Mutating a minibinder against nodulation protein NolA

The target is nodulation protein NolA, or possibly one domain of it, with this sequence: MDDERPELLTIGRLAHRTGLSVRTLRFWSDEGAVPPVARSAGGYRLYDAESVARVELVRTLRELGLGLDDVCRVLSGRTTVAEVADAHVAALDAQIRSLKVSRAVLSTVAKRGSTVEETALMNRLARLSAAERKQIIDEFKEEVFGGLGDPRLRDRMRTFSIELADDPTPEQVDAWIELAELVRDPGFRARLRTWMELNTPVPGQGLPRGASIWWARQIVQTVAEVRKGGVAPEGPTAAEVLSELFGDADRAAVLRSLEAGIEAGAENYRRLVARVRGQESSPDATEELEWLARALRAAGQV

The binder is a helical miniprotein of 78 residues that starts as: SNEEEDDEDIERILDLVEEGDDDNIEEIVELFKKILLRNKKVAMNILALIFLMMIAFGTDPFQVKVFDLLLEELKKSM

The site on NolA is made of helices and nearby loops. In the starting design, binder helix 1 lies against the target's R152 and R156, helix 3 runs from P201 toward F160 and Y269, and helix 4 sits by W215, R217 and Q218. Throughout, residues numbered above 100 are the target's, and the rest are the binder's.

Nothing here is measured in a lab: both the structures and the effect of each change are computed predictions. Each trial mutates the parent sequence, meaning the best design so far, and its mutations are carried forward only if it comes out ahead.

Problem 1. What does A56L, in binder helix 3, do to predicted affinity?

Solution. It stays about level. A56 touches the target's F145, M157 and F160, and its backbone hydrogen-bonds to Y269. Leucine keeps that bond and trades F160 for M196, so the larger side chain seems to fit without offering a net gain.

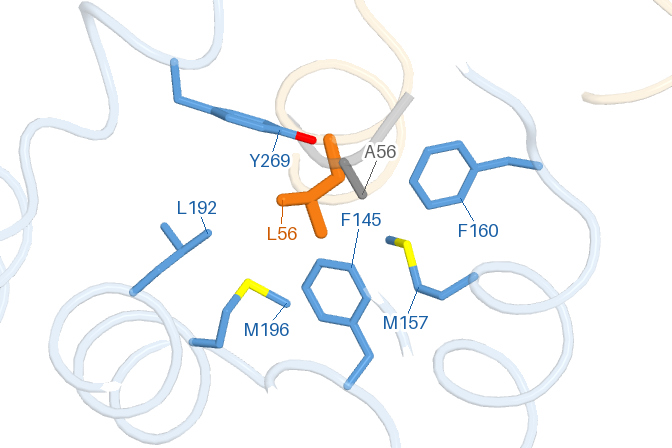
A56L, with the old side chain in gray, the new one in orange, and target residues including F145, M157, F160 and M196 in blue. These views use one predicted model apiece and draw its polar contacts as dashes; the text counts only contacts that most of the models share.

Problem 2. How does the binder fare with L14Q in helix 1 and L47S in helix 3 together?

Solution. It comes out behind in the prediction. In the parent sequence, L14 rests against the target's R156, while L47 only grazes W214. The mutant cannot be placed reliably on the target, so there are no new contacts to read. Both mutations make a nonpolar position polar, and this trial cannot divide the blame.

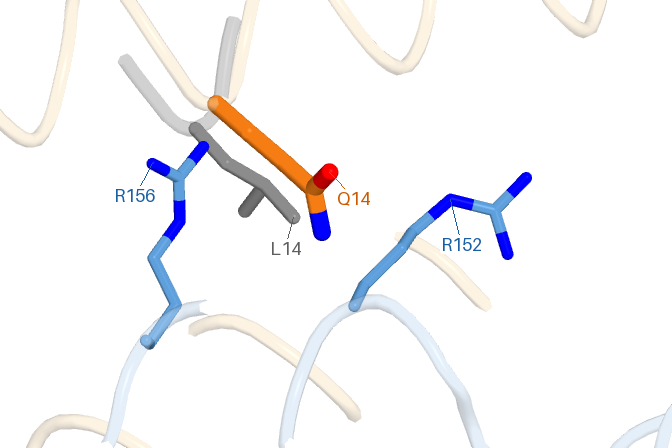
L14Q with target residues R152 and R156.

Problem 3. Suppose helix 3 takes the mutation I55F. What follows?

Solution. Predicted affinity rises, and I55F joins the parent sequence. Isoleucine contacts the target's W195, Y269 and R270. Phenylalanine keeps these and also reaches L192, M196 and A266. The ring probably fills this largely hydrophobic pocket more completely, outweighing the loss of F51's contact with W214 and T59's hydrogen bond to R270.

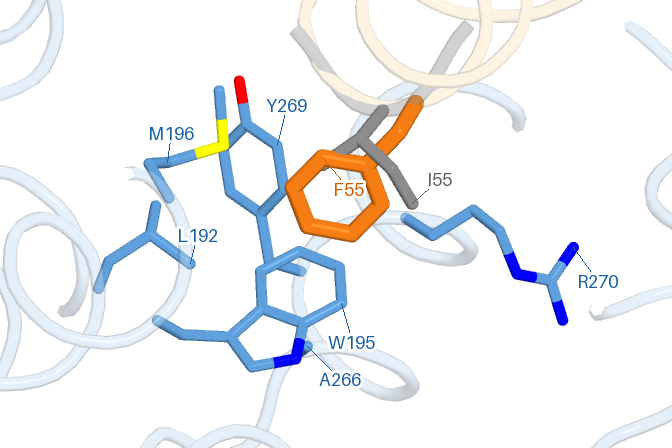
I55F among target residues L192, W195, M196, A266, Y269 and R270.

Problem 4. What comes of pairing E18D in helix 1 with F67V in helix 4?

Solution. Predicted affinity falls. Aspartate preserves E18's salt bridge to the target's R156 but no longer nestles against R156 and F160. Valine gives up F67's contact with R217 and finds no steady replacement, and the backbone bond from A56 to Y269 also goes. Shorter reach at either position could account for the decline.

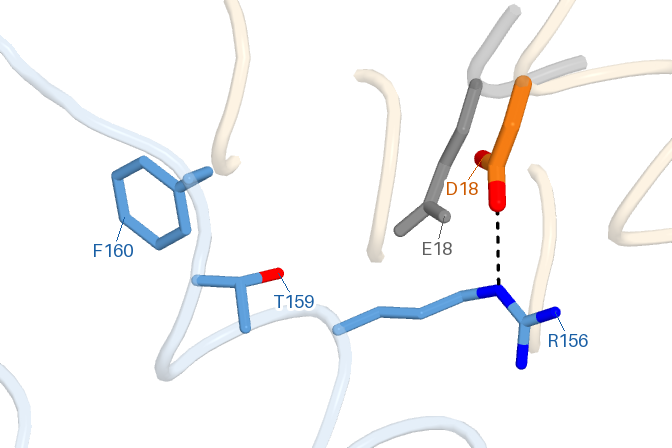
E18D beside target residues R156, T159 and F160.

Problem 5. Back in helix 3, which way does F55G move the prediction?

Solution. The design comes out behind. Glycine has no side chain to put in the pocket lined by the target's L192, W195, M196 and A266, and it only skims Y269 and R270. Taken with I55F, this suggests that the pocket rewards nonpolar bulk. Glycine may also loosen the helix.

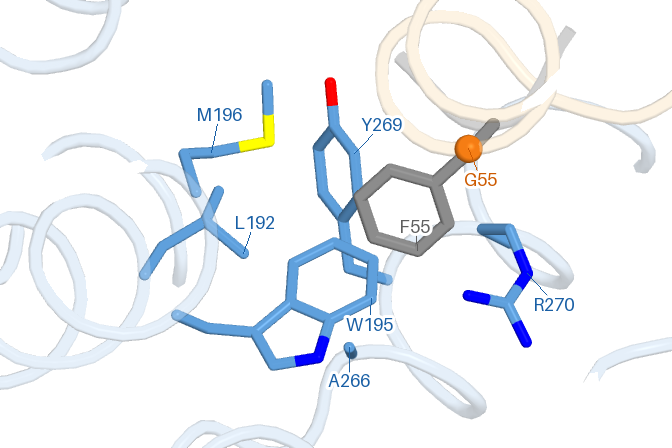
F55G with target residues including L192, W195, Y269 and R270.

Problem 6. N45E places a negative charge on helix 3. With what result?

Solution. Predicted affinity is essentially unchanged. N45 touches the target's P201. Glutamate does too, and adds a salt bridge to R152 and hydrogen bonds to the backbone of G204 and G206. However, the binder's D7 loses its own bridge to R152, so the gain may amount to an exchange of partners.

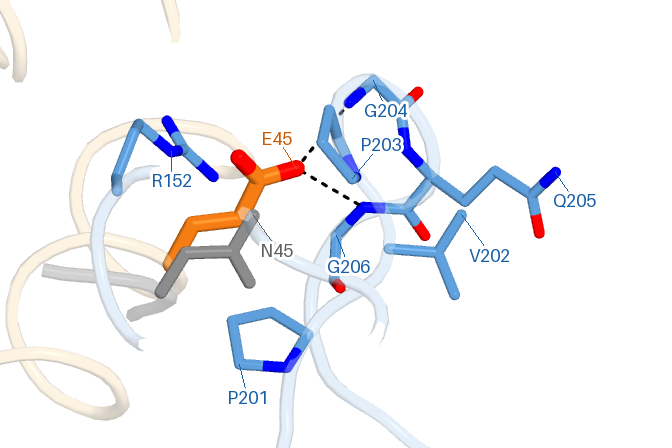
N45E near the target's R152 and the stretch from P201 to G206.

Problem 7. One turn along the same helix, what is the effect of A48E?

Solution. Predicted affinity falls sharply. The small alanine sits against the target's P201, whereas glutamate lies against L207. Neighboring contacts disappear as well: N45 with P201, L49 with D150, and L52 with T200. A long, charged side chain probably cannot fit where helix and loop approach so closely.

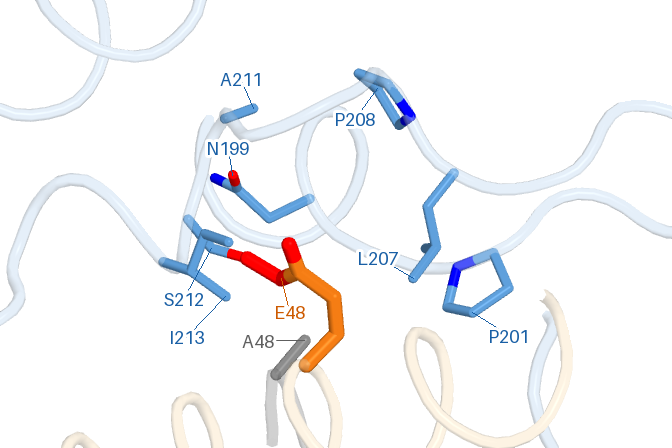
A48E with target residues including N199, P201 and L207.

Problem 8. How does D15L, in helix 1, compare with the parent sequence?

Solution. It comes out behind in the prediction. D15 forms a salt bridge with the target's R156, and leucine scarcely reaches that arginine. L14 gains contact with R152 and F55 loses M196, but the missing charge pair is the simplest explanation.

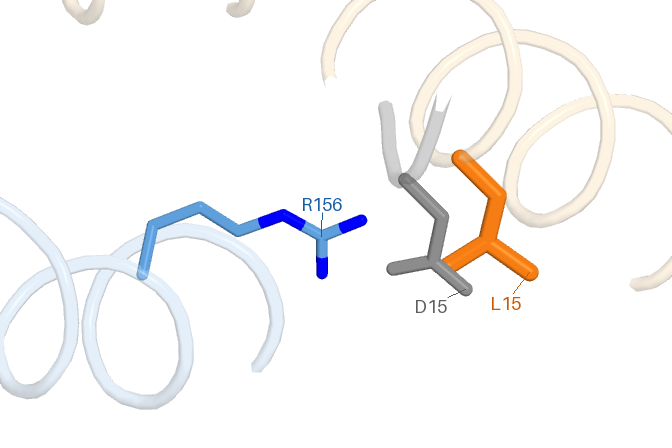
D15L next to target residue R156.

Problem 9. Does L74M in helix 4 make a difference?

Solution. The prediction is about even. Leucine leans on the target's W214, and methionine only brushes it. Meanwhile F67 picks up W214 and K75 meets Q218, so either these contacts compensate or position 74 contributes little.

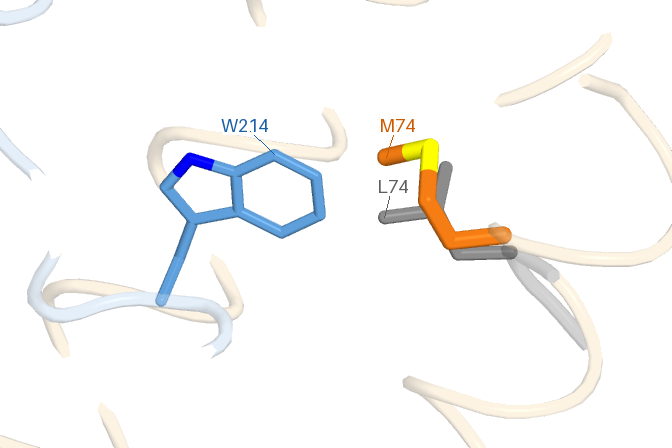
L74M next to target residue W214.

Problem 10. What happens when F57E swaps a ring for an acid at the end of helix 3?

Solution. Predicted affinity holds roughly steady. F57 contacts the target's K141, M157, F160 and I162, of which glutamate retains only F160. The backbone hydrogen bond to R277 survives, and A56 gains contact with F160. Despite its many neighbors, the ring appears dispensable.

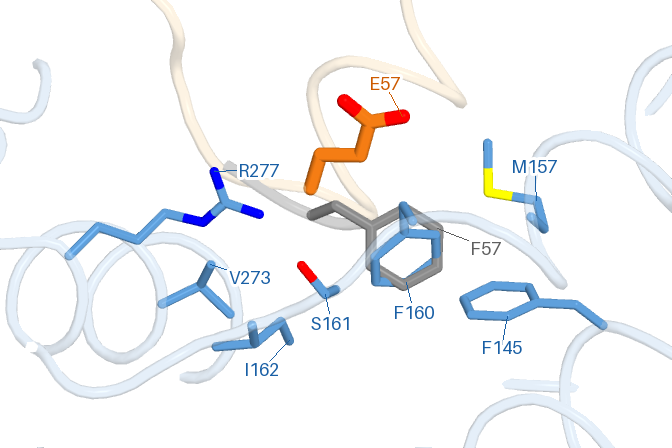
F57E with target residues including M157, F160, I162 and R277.

Problem 11. M44Y and N45F put adjacent aromatic rings on helix 3. Where does that leave the design?

Solution. It ends up behind in the prediction. Position 44 shifts from the target's W214 to L207, while position 45 stays on P201. Elsewhere, K41, F51 and V64 gain contacts, and E18 no longer lies snugly against R156. These mixed changes do not explain the decline, and neither mutation can be singled out.

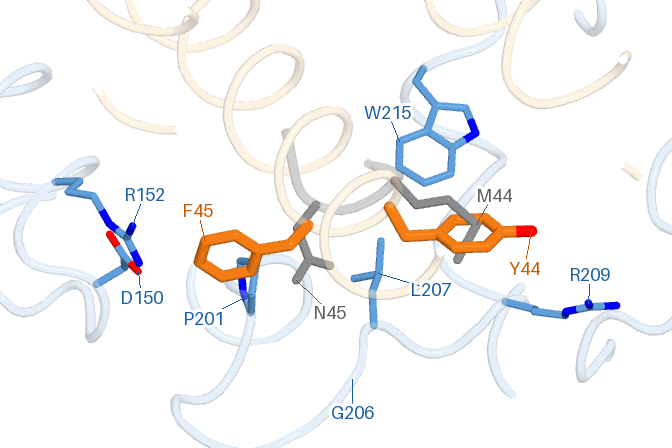
M44Y and N45F with target residues including D150, P201, L207 and W215.

Problem 12. What should we expect from F67L alone, in helix 4?

Solution. There is no real change in predicted affinity. Leucine lies against the target's R217 as phenylalanine does, and L52 gains contact with W195. An aromatic ring seems unnecessary here. Valine loses the R217 contact in trial 4, although E18D clouds that comparison.

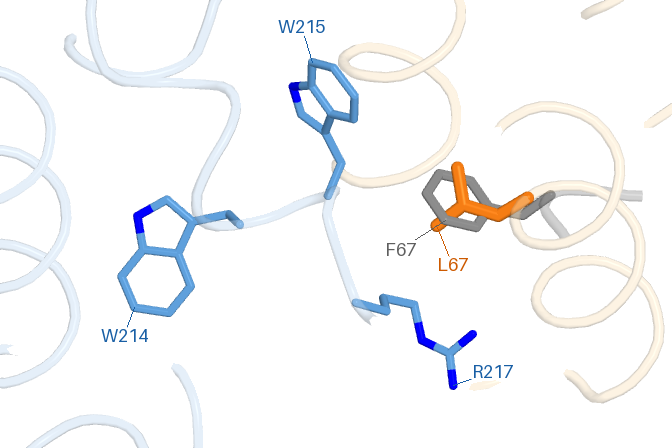
F67L beside target residues W214, W215 and R217.

Problem 13. How does L14Q in helix 1 behave without L47S?

Solution. The design comes out far behind in the prediction. Leucine lies along the target's R156. Glutamine contacts R152 instead, and the binder's E11 loses its salt bridge to R156. Arginine has a hydrocarbon stem beneath its charged tip, and leucine may hold that stem in place for the surrounding acids. L14Q could thus explain trial 2, though the effect of L47S alone remains unknown.

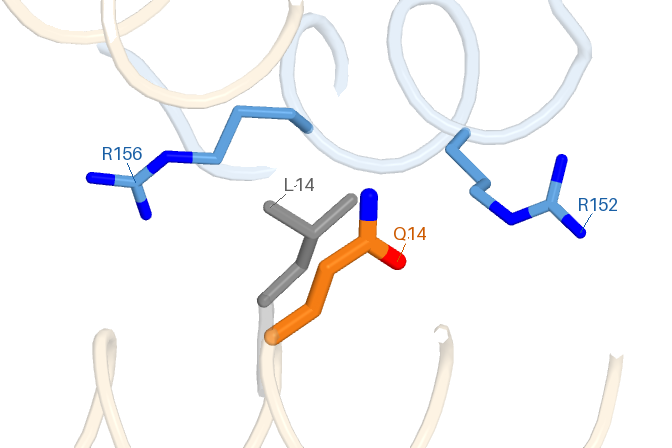
L14Q alongside the target's R152 and R156.

Problem 14. What do N45Y and F57G, both in helix 3, do in combination?

Solution. Predicted affinity rises, and both mutations enter the parent sequence. Tyrosine keeps asparagine's contact with the target's P201 and adds hydrogen bonds to D150 and R152, while E11 gains a salt bridge to R152. Glycine sheds the side-chain contacts of F57 but preserves the backbone bond to R277.

Tyrosine offers both a ring and a hydroxyl, which may suit this partly polar spot better than the glutamate or phenylalanine tried earlier. Glycine, for its part, may ease the turn out of the helix. Neither mutation is tested alone, so the credit stays with the pair.

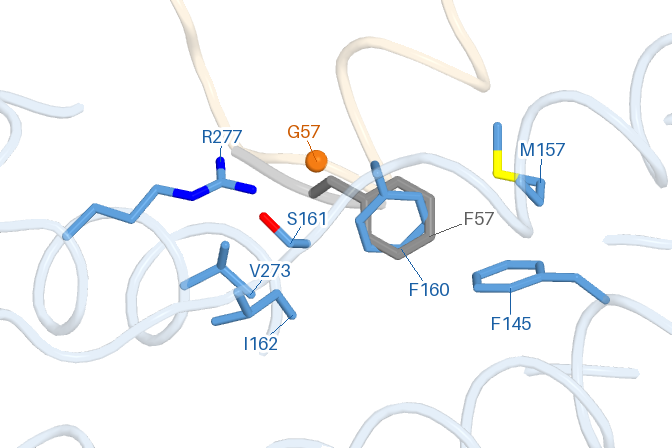
F57G with target residues including M157, F160, I162 and R277.

Problem 15. In helix 4, how does the prediction respond to L71F?

Solution. It stays about where it is. L71 makes only glancing contact with the target's W214 and Q218, whereas phenylalanine settles against W215 and Q218. The added contact brings no clear benefit, perhaps because this patch is more open than the pocket around F55.

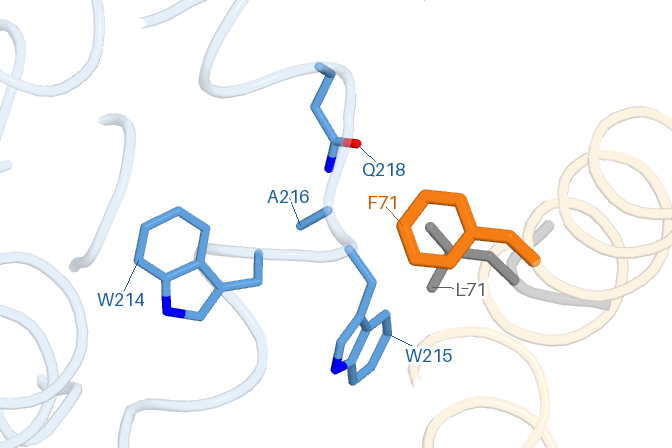
L71F beside target residues W214, W215, A216 and Q218.

Problem 16. M53R brings a positive charge to helix 3. What is the outcome?

Solution. The design comes out ahead in the prediction and becomes the parent sequence. Methionine touches the target's R156 and M157. Arginine lies along R156 and F160, and hydrogen-bonds to T159 and the backbone of R156. Elsewhere, Y45 gains close contact with R152, F51 meets W215, and T59 forms a backbone hydrogen bond with Q279. One might expect two arginines to repel, but the new hydrogen bonds, perhaps helped by the acids of helix 1, plausibly outweigh that cost.

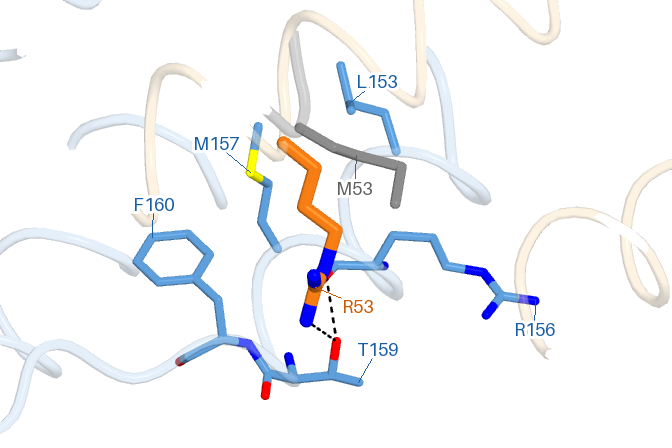
M53R among target residues L153, R156, M157, T159 and F160.

Problem 17. What does E11N, which removes a charge from helix 1, do to the design?

Solution. Predicted affinity remains about the same. E11 forms salt bridges with the target's R152 and R156, and asparagine replaces them with a hydrogen bond to R152. The other acids on the helix may be enough to cover the loss.

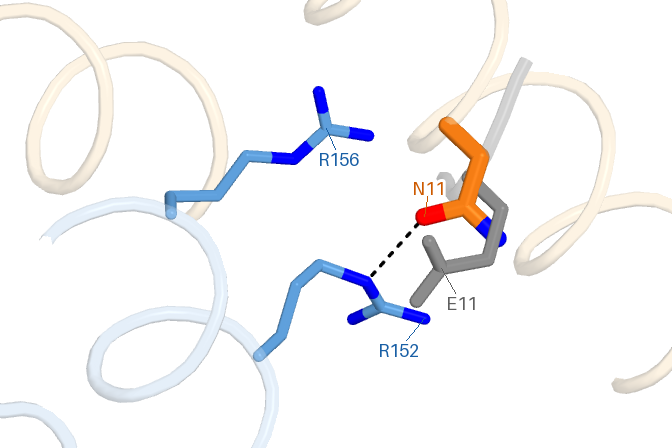
E11N with target residues R152 and R156.

The best design overall comes from trial 16. It carries N45Y, M53R, I55F and F57G, comes out far ahead of the start in the prediction, and has a confidently modelled interface.

Its sequence is: SNEEEDDEDIERILDLVEEGDDDNIEEIVELFKKILLRNKKVAMYILALIFLRMFAGGTDPFQVKVFDLLLEELKKSM

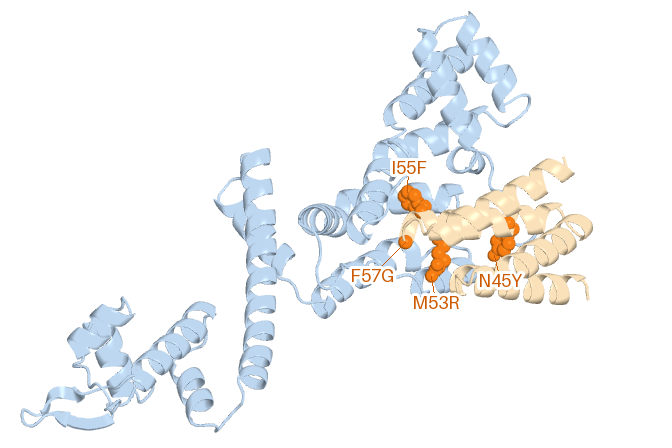
The whole final complex, with the target in pale blue, the binder in pale orange, and side chains that differ from the start as orange spheres.

What, then, does NolA want from a binder? Along helix 3, the predictions favor a large hydrophobic side chain at position 55, with phenylalanine the best of those tried in the pocket by the target's W195 and Y269. They favor a small residue at 48, against P201, and arginine at 53, where it can hydrogen-bond to T159 and the R156 backbone. Tyrosine at 45 and glycine at 57 are favored as a pair, with 57 holding R277 through its backbone.

Along helix 1, the predictions favor leucine at 14 and an acid at 15, meeting both the nonpolar stem and the charge of the target's R156. Position 11 tolerates asparagine, and the nonpolar swaps A56L, F67L, L71F and L74M make little difference. The changes to avoid are above all glutamine at 14 and glutamate at 48, followed by losing the acid at 15, emptying the pocket at 55, and the pairs E18D with F67V and M44Y with N45F.